Researcher: How can a nanobody cover a site where greasy aromatic and aliphatic side chains lie beside histidines and other polar groups? The target is a GyrI-like domain-containing protein from Bacillaceae.

Target: MSYDILTLAAYRAIGLKWEGTFSEIVPNLKNVIQQMEDRADELEHKINSNIQLGLSYHTIENGFVHYAVYEVSEEQEIPDGMMEIKVPERTYV

Starting nanobody: QVQLQESGGGLVQPGGSLRLSCAASGSTFGIFFRGWYRQPPGKQREWVATIFNNGNTPYADSVKGRFAISRDNAKNTVYLQMNDLKPEDTAVYYCNAFAGNALSWGQGTQVTVSS

Modeller: All structures and binding outcomes here are computed, not measured. Numbering is sequential along each chain, not an antibody scheme. Substituted positions are always the binder's, and the residues they touch are the target's.

Researcher: The first trial changes F to L at position 32, F to I at 52 and L to P at 103. F32 contacts target S56, Y57, H58 and F64, F52 meets F22 and H58, and L103 grazes I25 and V26. What happens?

Modeller: The combination is predicted to weaken binding greatly. No reliable pose emerges, so contacts cannot explain why.

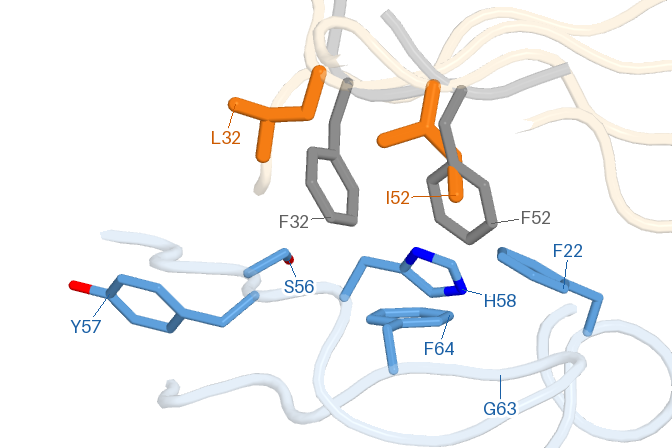
F to L at 32 and F to I at 52, old side chains gray and new orange, with target F22, H58 and F64 in blue. Only one of the repeated predictions is pictured each time, with dashes for its possible hydrogen bonds; the text follows the consensus of the predictions, so the two can differ.

Researcher: What about F to Y at 52, N to D at 54 and N to Y at 101? N54 brushes target H58, while N101 touches I33 and hydrogen-bonds to Q52, L53 and H66.

Modeller: Predicted binding is essentially unchanged. Y52 and D54 hydrogen-bond to target H58, and Y52 also to the G63 backbone, but Y101 loses asparagine's bonds. Gains and losses may cancel.

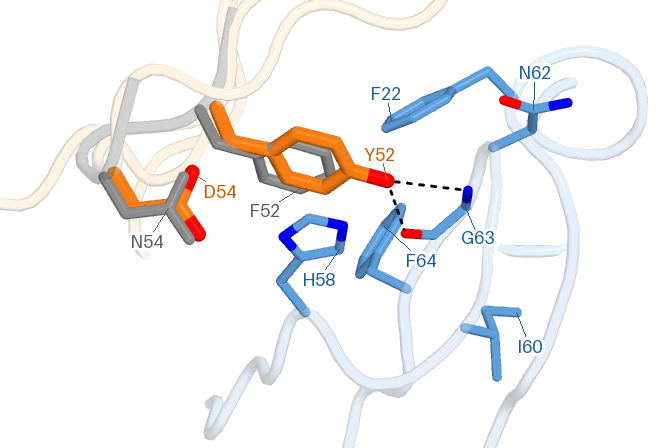
F to Y at 52 and N to D at 54, near target F22, H58 and G63.

Researcher: And F to L at 32 with T to H at 50, where threonine rests against target F22?

Modeller: The pair underperforms in silico. L32 keeps only target S56, H50 meets I25, and binder Y37 loses its hydrogen bond to the F22 backbone, suggesting a disturbed fit there.

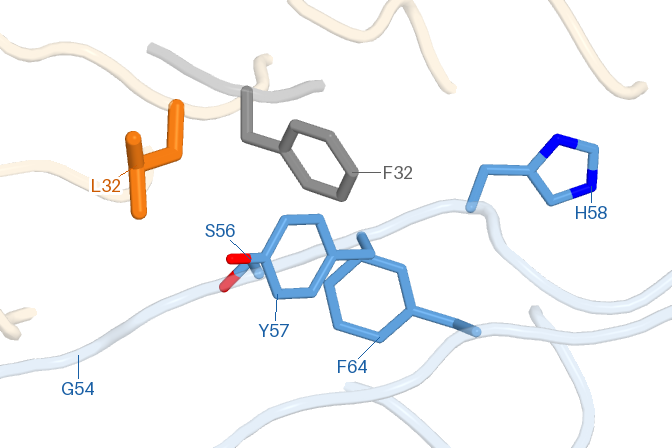
F to L at 32, near target S56, Y57, H58 and F64.

Researcher: Take F to L at both 33 and 52, plus G to E at 100. F33 contacts target F22, I25 and F64, and G100 skims G54, S56 and H66.

Modeller: This is computed to be about neutral, so the start remains the running best. Both leucines retain most of the phenylalanines' contacts, which may suffice, and E100 hardly engages the target.

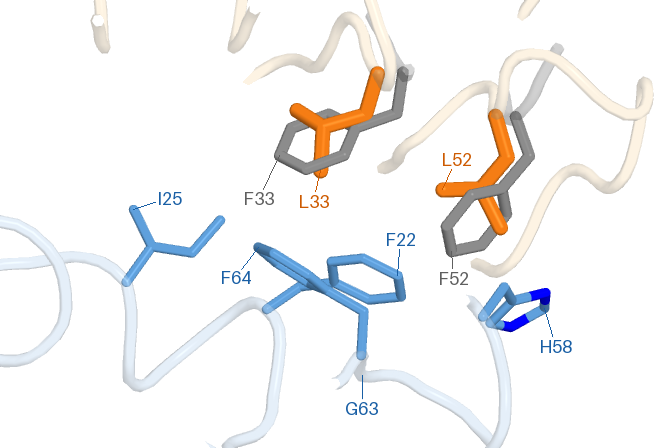
F to L at 33 and 52, near target F22, I25, H58 and F64.

Researcher: How about F to I at 32, F to W at 52 and N to D at 54, three positions bordering target H58?

Modeller: They are predicted to strengthen binding and are carried forward. W52 spans target F22, S56, H58 and F64, D54 hydrogen-bonds to H58, and I32 keeps just S56. The broad indole plausibly takes over surface that binder F32 vacates, though this trial isolates no substitution.

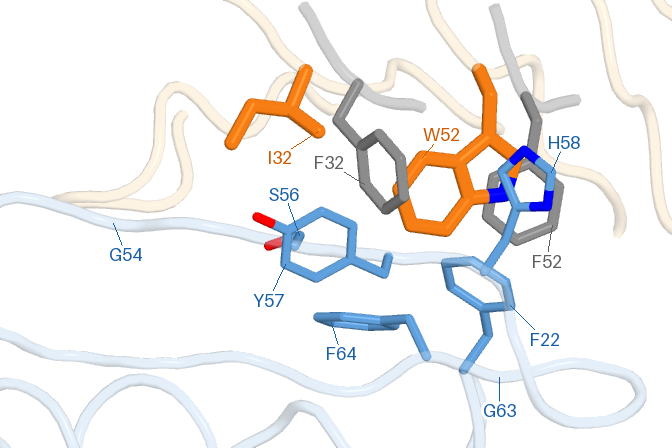
F to W at 52 and F to I at 32, near target F22, S56, H58 and F64.

Researcher: Next come T to V at 28 and N to S at 53. Neither original residue consistently touches the target.

Modeller: The pair outperforms the running best in silico and is kept. Neither new residue makes lasting contact either, leaving the gain unexplained.

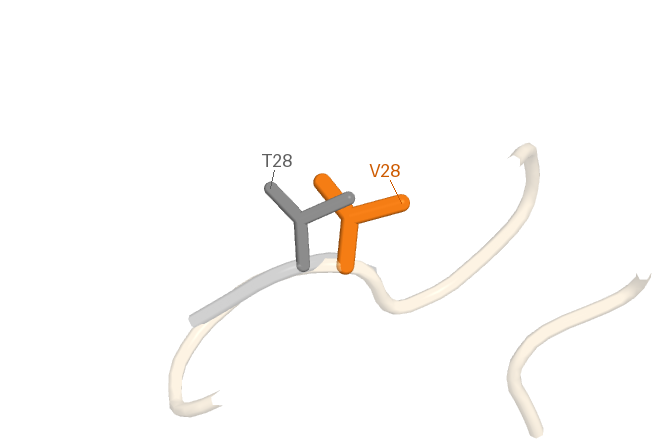
T to V at 28, with no target residue close enough to draw.

Researcher: Consider F to V at 33, T to F at 50 and F to V at 98. F33 and T50 touch target F22, F33 also meets F64, and F98 lies against L29, I33 and H66.

Modeller: The set is computed to be unfavorable. F50 reaches target F22 and F64, but V33 only grazes F64, and V98 trades its former partners for F64. The valines may be too short for this hydrophobic surface.

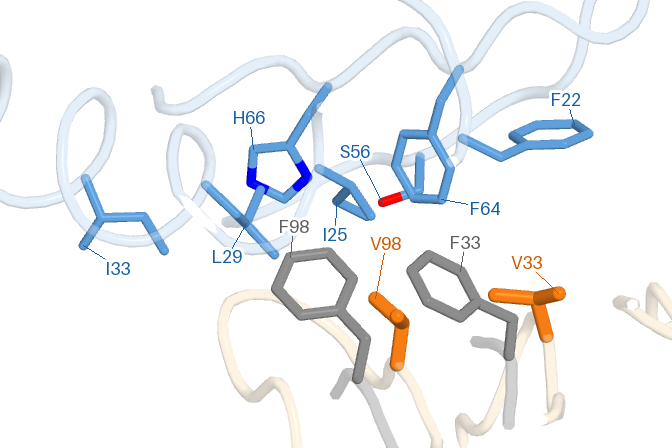
F to V at 98 and 33, near target F22, L29 and F64.

Researcher: What of I to V at 32, W to L at 52 and N to S at 56? I32 touches target S56, N56 touches H58, and W52 covers both plus F22 and F64.

Modeller: They are predicted to impair binding severely. L52 holds only target H58, the other two scarcely make contact, and binder D54 loses its hydrogen bond. Shrinking three side chains together probably leaves this patch poorly covered.

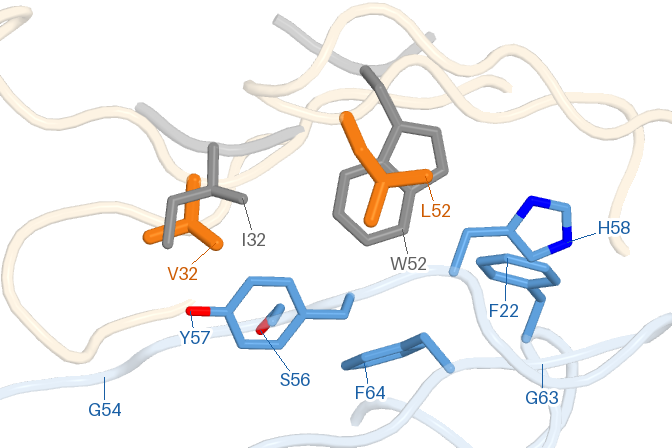
W to L at 52 and I to V at 32, near target F22, S56 and H58.

Researcher: And Y to N at 59, where tyrosine just brushes target N62?

Modeller: Predicted binding hardly moves, and tyrosine stays. N59 is equally peripheral, so there is probably little to lose.

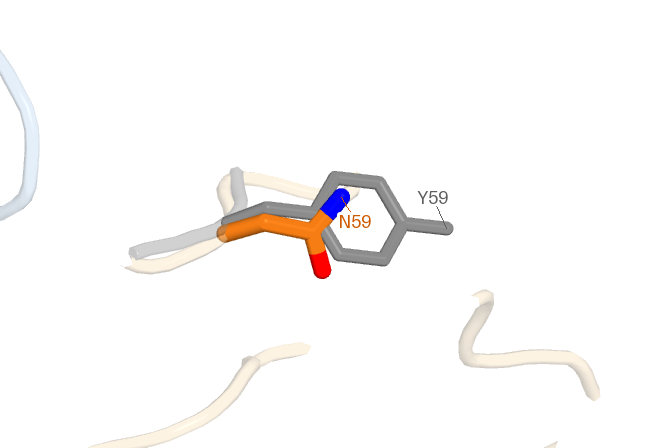
Y to N at 59, with no target residue near enough to show.

Researcher: Another trial combines I to V at 32, N to K at 56 and N to W at 101. The first two contact target S56 and H58 respectively, while N101 now only grazes I33.

Modeller: It underperforms the running best in silico. K56 keeps target H58, V32 nearly loses S56, and W101 gains nothing from its bulk. Poorer packing may contribute, but the effects cannot be separated.

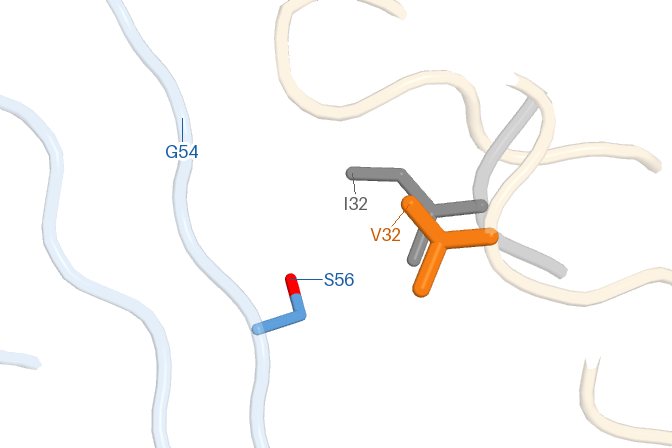
I to V at 32, near target G54 and S56.

Researcher: What does F to L at 98 do alone? That CDR3 ring contacts target L29, I33 and H66.

Modeller: It is predicted to improve binding and joins the running best. L98 sits against target L29 and F64, binder N101 regains I33 packing and a Q52 hydrogen bond, and binder W52 reaches Y57. A smaller, flexible hydrophobe may let its neighbors settle closer.

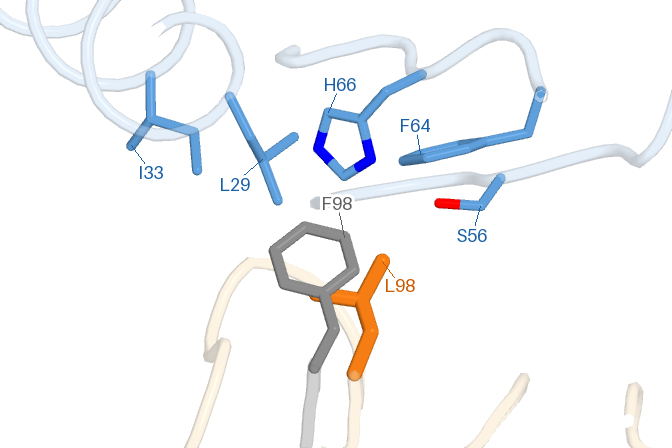
F to L at 98, near target L29, I33, F64 and H66.

Researcher: Then N to T at 56, against target H58, with L to I at 98, against target L29 and F64?

Modeller: Together they are computed to be strongly unfavorable. T56 retains target H58, but I98 loses F64. Branching next to the backbone may fit poorly, although both substitutions introduce it and either could be responsible.

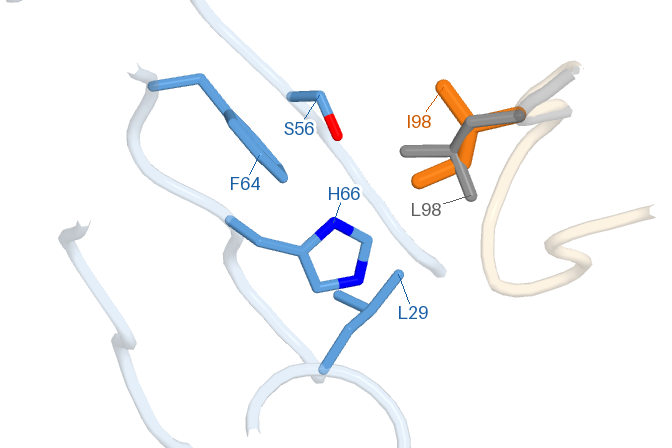
L to I at 98, near target L29 and F64.

Researcher: How does N to D at 101 fare? The asparagine touches target I33 and hydrogen-bonds to Q52 and H66.

Modeller: It is predicted to weaken binding. D101 keeps target I33 but loses both bonds. Aspartate has a similar shape, so its charge or missing hydrogen-bond donor is the likely cause.

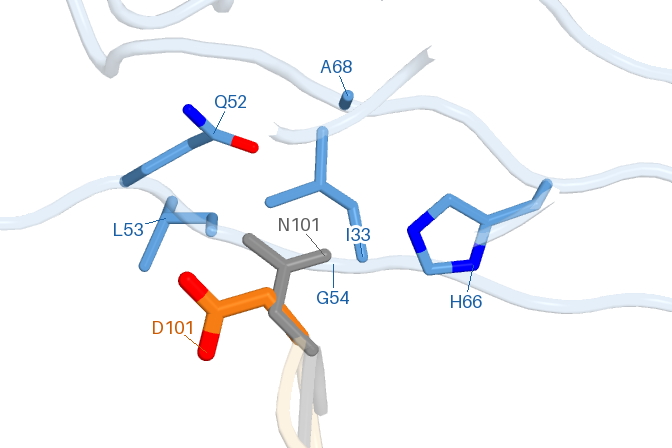
N to D at 101, near target I33, Q52 and H66.

Researcher: And G to Y at 100, where glycine skims target G54 and H66?

Modeller: That underperforms by a wide margin in silico. Y100 adds no packing, and binder L103 loses target L29. The rigid ring may distort CDR3, whereas flexible glutamate appears tolerable in the earlier combination.

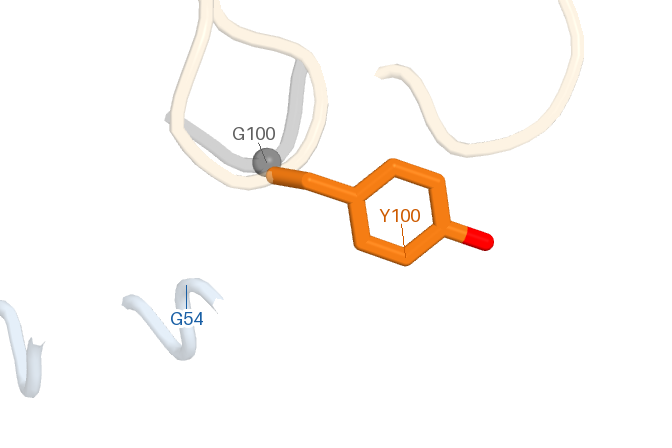
G to Y at 100, beside target G54.

Researcher: What about F to G at 33, whose ring meets target F22, I25 and F64?

Modeller: It is predicted to impair binding. G33 makes no lasting contact, and binder W52 and L98 lose target Y57 and L29 respectively. Glycine probably leaves a hollow that leucine can largely fill.

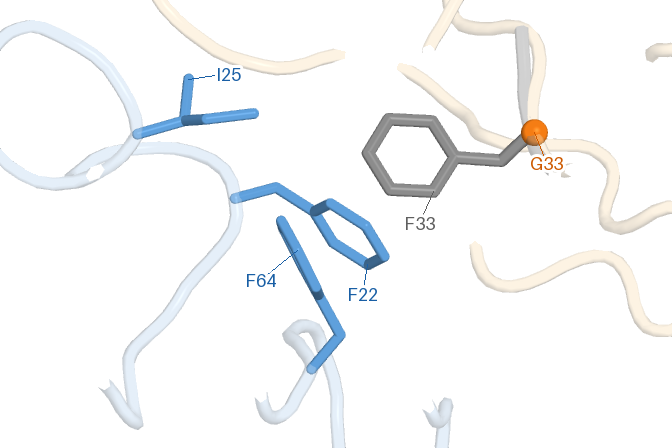
F to G at 33, near target F22, I25 and F64.

Researcher: Suppose Y to W at 59 accompanies G to V at 100. Y59 lightly touches target N62, and G100 grazes G54 and H66.

Modeller: The pair is computed to be highly unfavorable. Both positions remain marginal, and binder L103 again loses target L29. That echo of the tyrosine at 100 suggests valine strains the loop, but W59 may contribute.

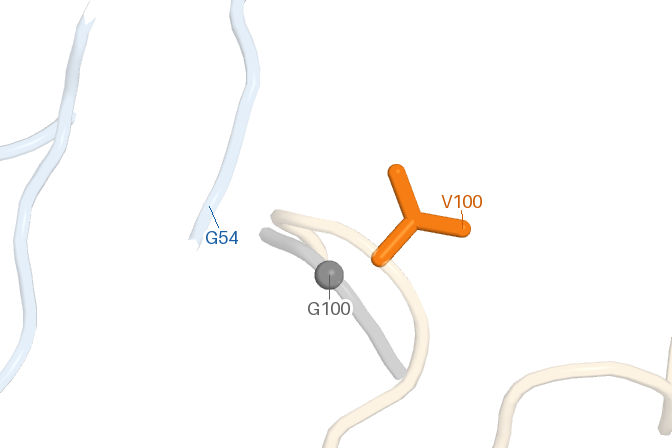
G to V at 100, beside target G54.

Researcher: What happens with W to L at 52 alone? The indole covers target F22, Y57, H58 and F64.

Modeller: It is predicted to weaken binding. L52 keeps target F22 and H58 but loses Y57 and F64, suggesting that tryptophan's reach matters.

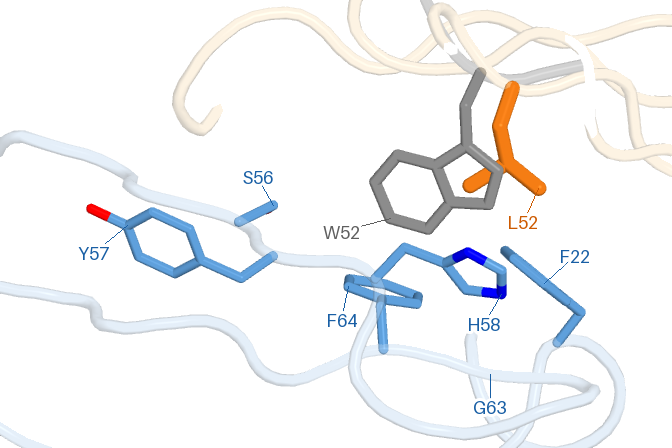
W to L at 52, near target F22, Y57, H58 and F64.

Researcher: And Y to F at 59, at the edge of target N62?

Modeller: It performs about equally in silico and is not kept. F59 makes the same glancing contact, so the hydroxyl seems dispensable.

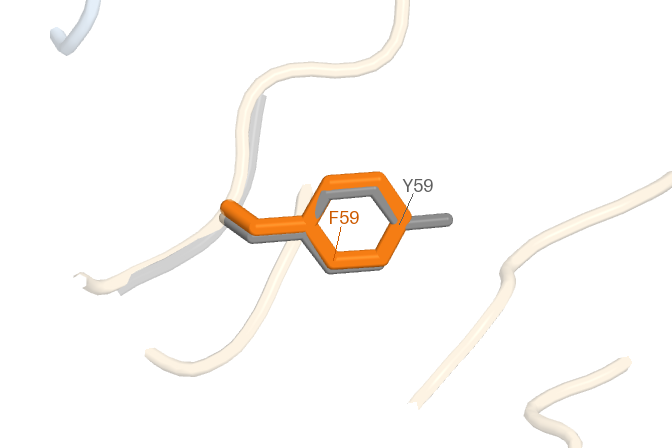
Y to F at 59, with no target residue within drawing range.

Researcher: Which design is best overall?

Modeller: It carries T to V at 28, F to I at 32, F to W at 52, N to S at 53, N to D at 54 and F to L at 98. It far outperforms the start in silico, with a confidently predicted interface.

Final design: QVQLQESGGGLVQPGGSLRLSCAASGSVFGIIFRGWYRQPPGKQREWVATIWSDGNTPYADSVKGRFAISRDNAKNTVYLQMNDLKPEDTAVYYCNALAGNALSWGQGTQVTVSS

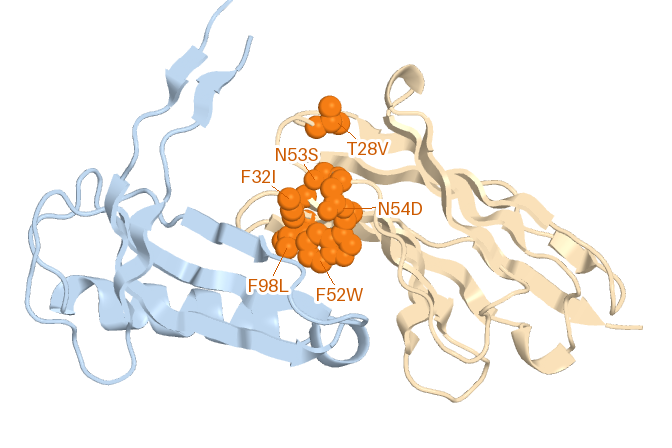
The final complex, target pale blue and binder pale orange, with substituted side chains as orange spheres.

Researcher: What does this target want from a binder?

Modeller: The predictions favor hydrophobic cover over target F22, I25, L29 and F64: a broad aromatic at binder position 52, a substantial hydrophobe at 33, and leucine at 98. Binder Y37, W47 and T50 surround target F22, with Y37 hydrogen-bonding to its backbone. Among polar contacts, they favor a neutral amide at 101 for target Q52 and H66, while binder K64 forms a modelled salt bridge with target E61.

They disfavor glycine at binder position 33, leucine in place of W52, aspartate at 101 and tyrosine at 100. Valine or isoleucine at 98 and valine at 100 also look risky, though that evidence comes only from combined substitutions.